# Mutating a nanobody against L-rhamnose mutarotase

The target is L-rhamnose mutarotase from Sphingobacterium: MDIITRKIGNVQKQHHQIVKRYCLILDLIDEKHLINEYISAHSEKNHWKEIRRGLREIGILEMEIYVYGNRLVMIVETGLDFDWEVAFSKLETLPRQVEWETKMSFFQRTKGERPDEKWLMMDRIFHLYDSEAL

The starting nanobody, numbered sequentially along its chain: QVQLQESGGGLVQPGGSLRLSCAASGSITDNMMFGWYRQPPGKQREWVATILNDDTKYYADSVKGRFAISRDNAKNTVYLQMNDLKPEDTAVYYCNALNPDRDSWGQGTQVTVSS

The predicted pose of the binder on its target:
């Protein structure tokens, strides 16, 4: 049986400032039941409100995580003055962040290193607007 | 770099029990997590049970309530207690590490459930 999947986008929150975007990748342990548990932990029903609150407190304007197979892609948007290393060091001090990261590490293929070290930054190889279009 | 050796298989009647062992040696870490898998005759290898490093456990639907995974860290050994065995549980049983995972499988241990 073929399943036809329509391309539908996710509605984005508008921000009243210029943003910069990070795109990062991380692999989950390639076991279907563990991938499903990870996805379930991020659902609206099961998410920890402290995690979302802490991420907004350190200055993250948007965070989305996408999954295909066992591979995650994380999109993060921030203001121009955001310093990733400083912000994520502060995150470790906020309620339940270390507890959450420890639990999530059980599903992630990489070593349980600091959160800012296990997600790998991807290169942007194409941008729709070149210098001539600006 | 971790070596895993399965044992404890055998021939058992339906409704019987067996305990499988998986001895780990070599490059063992405190963060290791393990899974049990099985390959029934003429079928592909399928997942059976998982134990995480905090002892959280998961089971395939076909074995829930009958099988129990456990570990003894002092002996670097993982166990699979199999109760109420059924003919469809007949398979070669394998263990493997999950993080880091291994690319290769050992010989396994044969479990045969037959009257």
């Amino acid at each position: 049986m073929d399943i036809i999947t329509r391309k539908i986008g996710n509605v984005q929150k508008q921000h009243h400032q210029i943003v910069k975007r990070y795109c990062l990748i991380l692999d989950l342990i390639d076991e279907k039941h563990l991938i499903n548990e990870y996805i379930s932990a991020h659902s609206e029903k099961n998410h920890w409100k402290e995690i979302r609150r802490g991420l907004r407190e350190i200055g993250i304007l948007e965070m989305e995580i996408y999954v295909y197979g066992n591979r995650l892609v994380m999109i993060v948007e921030t203001g121009l003055d955001f310093d990733w290393e400083v912000a994520f060091s502060k995150l470790e001090t906020l309620p339940r962040q270390v507890e959450w990261e420890t639990k999530m590490s059980f599903f992630q293929r990489t070593k349980g290193e600091r959160p800012d070290e296990k997600w790998l930054m991807m290169d942007r190889i194409f941008h729709l607007y070149d210098s001539e279009a600006l | 770099q971790v070596q895993l050796q399965e044992s404890g298989g055998g021939l058992v009647q339906p409704g019987g029990s067996l305990r499988l062992s998986c001895a780990a040696s070599g490059s063992i870490t405190d963060n290791m997590m393990f899974g049990w898998y099985r390959q029934p005759p003429g079928k592909q290898r399928e997942w059976v049970a998982t134990i995480l490093n905090d002892d959280t456990k998961y089971y395939a639907d076909s074995v829930k309530g009958r099988f129990a995974i456990s570990r003894d860290n002092a002996k670097n050994t993982v166990y699979l207690q199999m109760n109420d065995l059924k003919p469809e549980d007949t398979a070669v049983y394998y263990c493997n590490a999950l993080n880091p995972d291994r690319d290769s499988w050992g010989q396994g241990t044969q479990v045969t459930v037959s009257s």

All structures and binding changes here are computational predictions, not measurements.

## The loops facing target F106 and R109

The M33W/N53T design's affinity is estimated to be far lower than that of the starting nanobody. Originally, M33 in CDR1 and N53 in CDR2 both rest against target F106. The variant cannot be placed reliably, so its contacts offer no explanation.

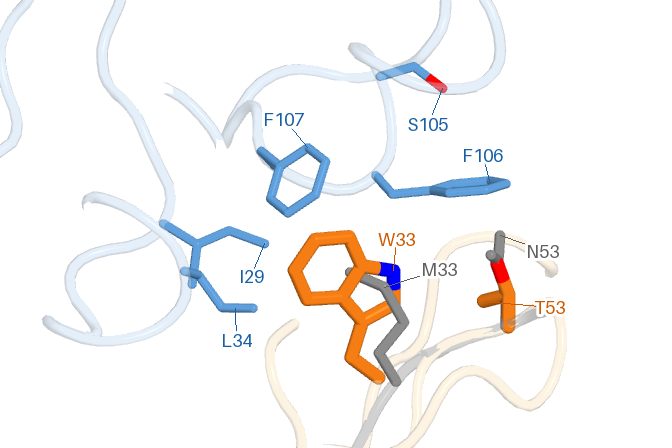
M33W/N53T overlaid on the earlier pose near target L34 and F106, with old side chains gray, new ones orange and target residues blue. Here and below, any dashes link polar atoms that lie close in one sampled model; only those that persist from model to model count as bonds in the text.

When you put L98Y into the starting nanobody, predicted affinity falls sharply. L98 in CDR3 lies against target E31. A bulky ring may fit poorly there, but the new pose is too uncertain to tell.

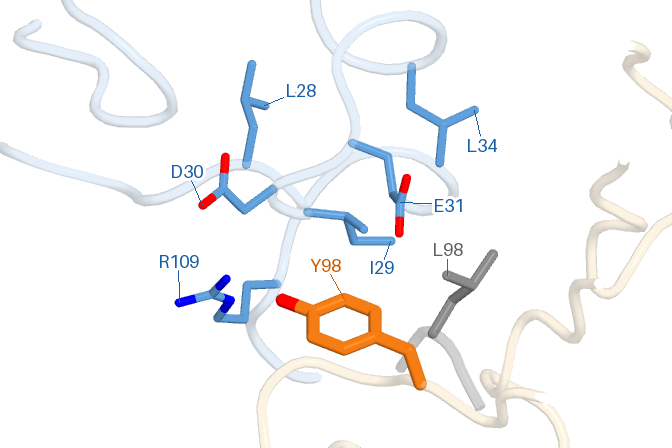
L98Y overlaid on the earlier pose near target I29, E31 and R109.

Per the model, N31I/N53G/N99R probably enhances recognition, and it becomes the current lead. Binder I31 and G53 only graze target F106. R99 gives up N99's contacts with target I29, Q108 and R109, while binder L98 and D101 lose their grip on target E31 and R109, respectively.

In exchange, framework W47 hydrogen-bonds to target H33, and target K103 gains a salt bridge from binder D54 and a hydrogen bond from binder T56. These unmutated positions may supply the benefit, but no single mutation can take credit.

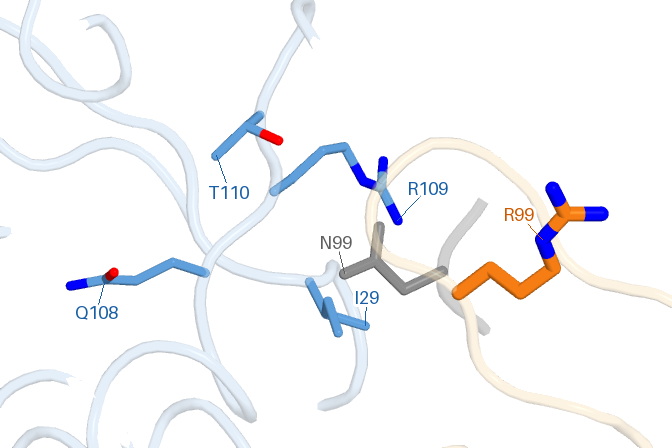
N99R with target I29, Q108, R109 and T110.

When G53A is introduced into the current lead, modelled binding is greatly weakened. The added methyl group sits against target F106. Binder M33 and L98 reach target L34 and I29, respectively, while binder Y58 leaves L34. These contacts do not explain so large a loss.

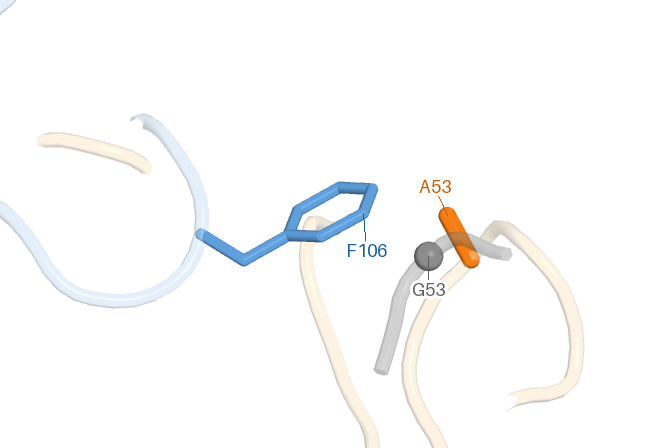
G53A beside target F106.

The D55G/L98R design's affinity is estimated to be higher than that of the current lead, which it replaces. Binder position 55 makes no lasting contact before or after. L98 only brushed target L34, whereas R98 lies along target I29 and forms a salt bridge with target E31, despite the like charge of target R109 nearby.

Arginine suits such a site, offering a hydrocarbon stem and a positive tip, although D55G may also contribute. The backbones of binder R99 and P100 now hydrogen-bond to target R109, and binder M33 gains target L34 as binder Y58 loses it.

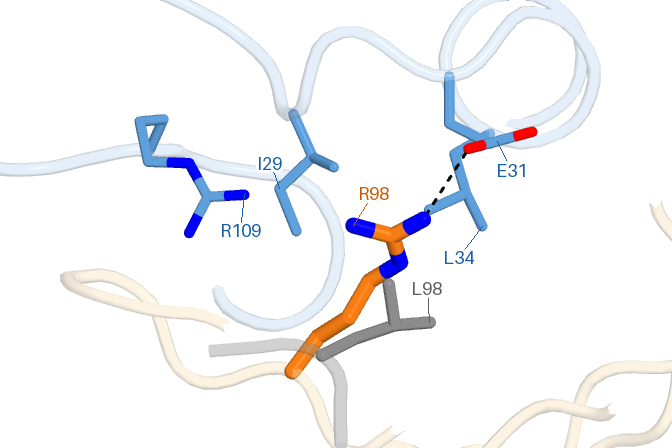
L98R among target I29, E31, L34 and R109.

When you put G53A into this new lead, predicted affinity rises, and the mutation is carried forward. Alanine again turns a glancing touch on target F106 into packing, while binder M33 leaves that ring and binder P100 loses its bond to target R109. The same mutation hurt before D55G/L98R, so its value appears to depend on the surrounding loops.

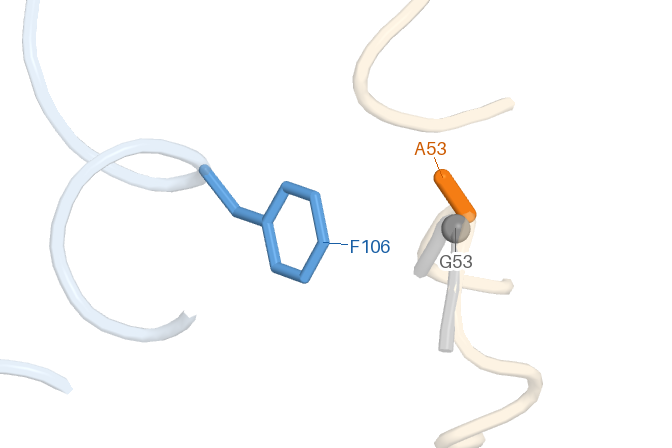
G53A beside target F106.

## The charged and polar contacts of CDR2 and CDR3

Per the model, L52I/R98E/D103S probably impairs recognition severely. Binder I52 keeps leucine's contact with target F106. E98 bridges to target R109 but now puts a negative charge beside target E31, and binder S103 reduces a salt bridge with R109 to a hydrogen bond.

Hydrogen bonds from binder Y37 to target E31 and from binder T56 to target K103 also vanish. Repulsion at E31 is a plausible cause, though the mutations are not separated.

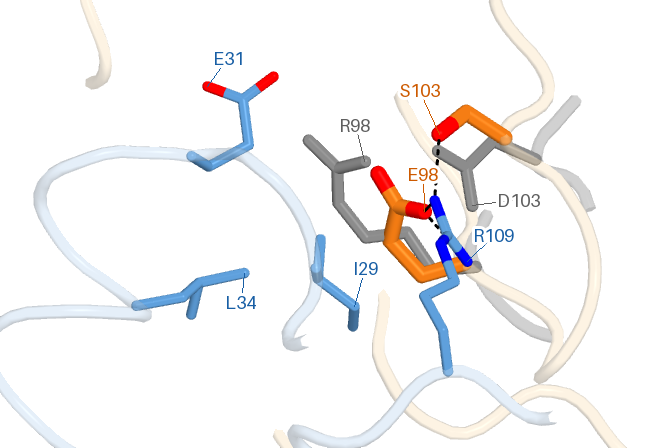
R98E/D103S with target I29, E31, L34 and R109.

When T56Q/P100Y/D103E is introduced into the current lead, modelled binding is much weaker. In the lead, binder T56 hydrogen-bonds to target K103, P100 shares a backbone hydrogen bond with target T110, and D103 pairs with target R109. Larger side chains or the loss of proline's rigidity could upset this geometry, but no dependable pose emerges.

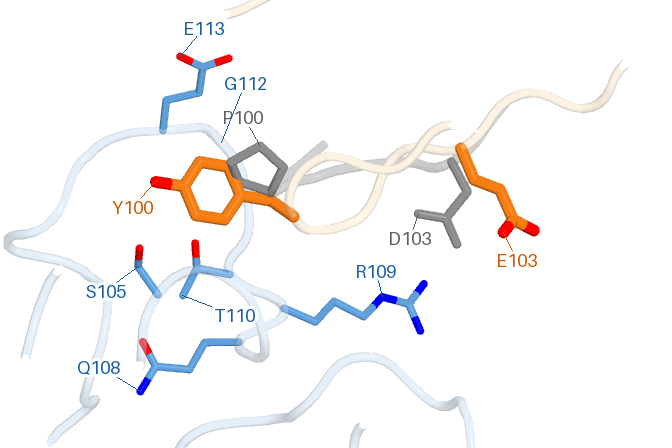
P100Y/D103E near target Q108, R109 and T110.

The T56S/Y58W design's affinity is estimated to be far below the current lead's. Binder S56 keeps the hydrogen bond to target K103, and W58 retains tyrosine's contact with target E37 while also reaching target F107. Nothing here explains the drop, a reminder that added contact need not mean a better fit.

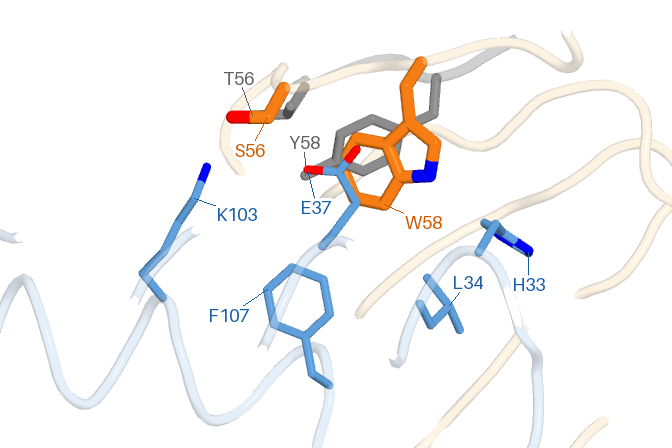
T56S/Y58W with target E37, K103 and F107.

When you put M33F/D54T/T56K into the binder, predicted affinity falls steeply. In the lead, binder M33 touches target L34, while D54 and T56 hold target K103. Removing the acid and adding a lysine should disfavor that positive partner, although the pose is too uncertain to confirm this.

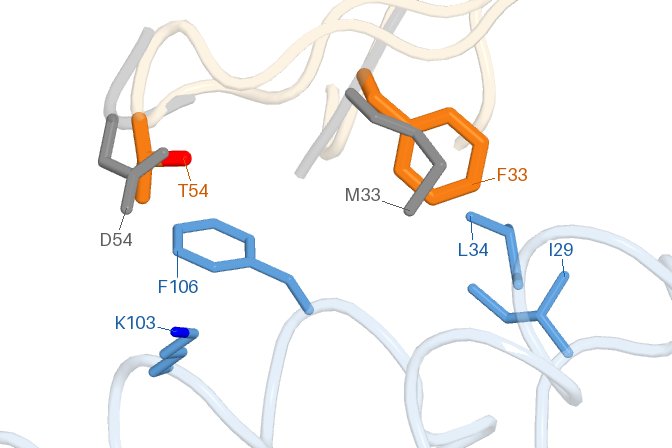
M33F/D54T near target L34, K103 and F106.

## The edges of the interface

Per the model, I31D/R102E probably harms recognition badly. Binder I31 had no stable contact, whereas D31 skims target F106, a nonpolar partner ill suited to a charge. E102 loses arginine's faint contact with target R109. Binder M33 replaces M32 against F106, and binder R99 loses its backbone bond to R109.

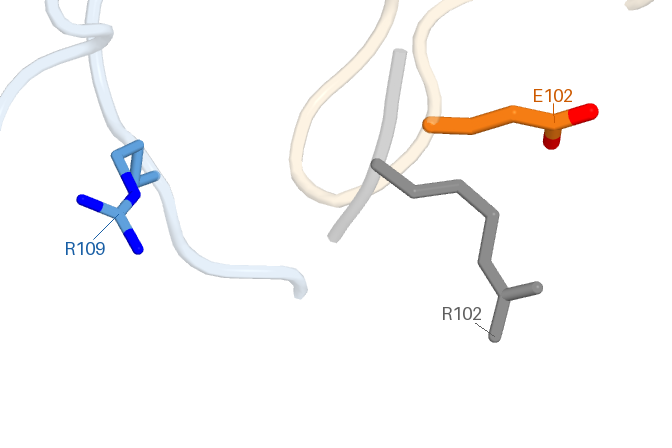
R102E near target R109.

When K57I/R102E is introduced into the current lead, modelled binding is essentially unchanged, and the lead stays. Binder position 57 makes no lasting contact either way, and position 102 still only grazes target R109. Since R102E is tolerated here, I31D is the likelier cause of the previous loss.

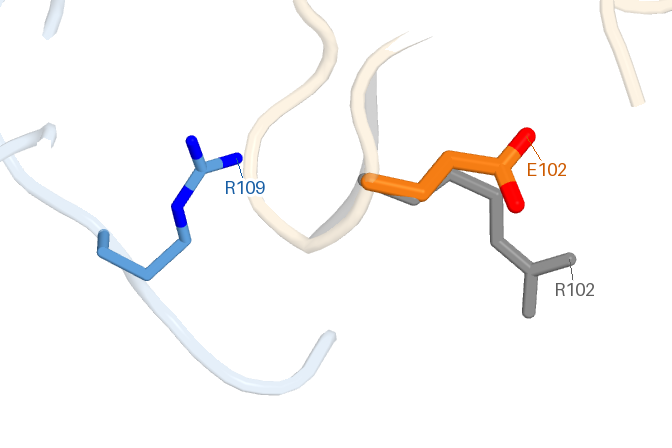
R102E near target R109.

## Around target K103, F106 and R109

The D54T/D103E design's affinity is estimated to be far lower than the current lead's. Threonine cannot reproduce binder D54's salt bridge to target K103, and glutamate lengthens the acid that pairs with target R109. Either could matter, as the complex is not reliably resolved.

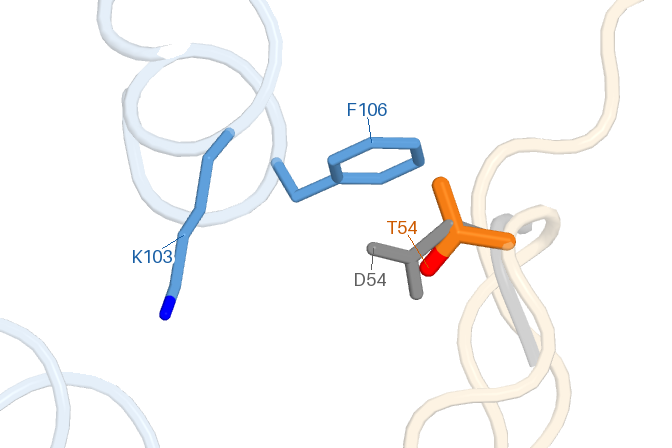
D54T near target K103 and F106.

When you put A53G/R99D into the binder, predicted affinity drops markedly. Glycine removes the helpful methyl against target F106, and binder M32 yields that ring to M33. Binder D99 lacks R99's backbone bond to target R109, and binder P100 loses its bond to target T110. Both CDR2 and CDR3 may therefore contribute to the loss.

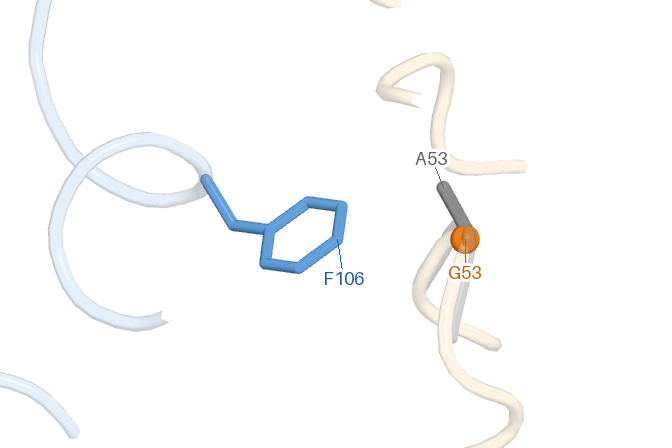
A53G beside target F106.

Per the model, D54T/Y58I probably impairs recognition greatly. It removes the binder's acid facing target K103 and its ring against target E37, and leaves no trustworthy pose. Every design containing D54T fares much worse, which suggests that the aspartate matters, though it is never mutated alone.

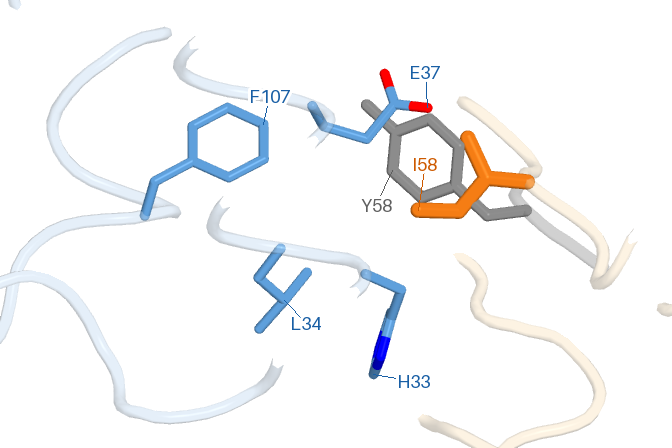
Y58I near target H33, L34, E37 and F107.

## The whole interface

The best design carries N31I/N53A/D55G/L98R/N99R. Its interface is modelled with confidence, and its predicted binding is far better than at the start.

Its sequence is: QVQLQESGGGLVQPGGSLRLSCAASGSITDIMMFGWYRQPPGKQREWVATILADGTKYYADSVKGRFAISRDNAKNTVYLQMNDLKPEDTAVYYCNARRPDRDSWGQGTQVTVSS

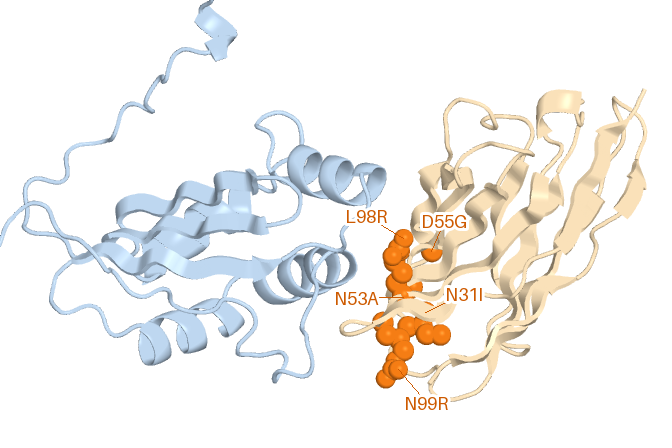
The final complex, with the target pale blue, the binder pale orange and side chains that differ from the start as orange spheres.

The predictions favor nonpolar contact around target F106 from binder M32, L52 and A53, with alanine helping only once D55G/L98R is present. They favor an acid at binder 54 and threonine at 56 facing target K103, and a long positive side chain at binder 98 for target I29 and E31.

Binder D103 pairs with target R109, while the backbone of binder 99 and 100 holds target R109 and T110. Binder Y37 bonds to target E31, binder W47 and T50 bond to target H33, and binder M33 and Y58 cover target L34 and E37, respectively.

The predictions disfavor tyrosine at binder 98. With less certainty, because these mutations came in combinations, they also disfavor acids at binder 31, 98 or 99, large rings at 33, and replacing D54, Y58 or D103.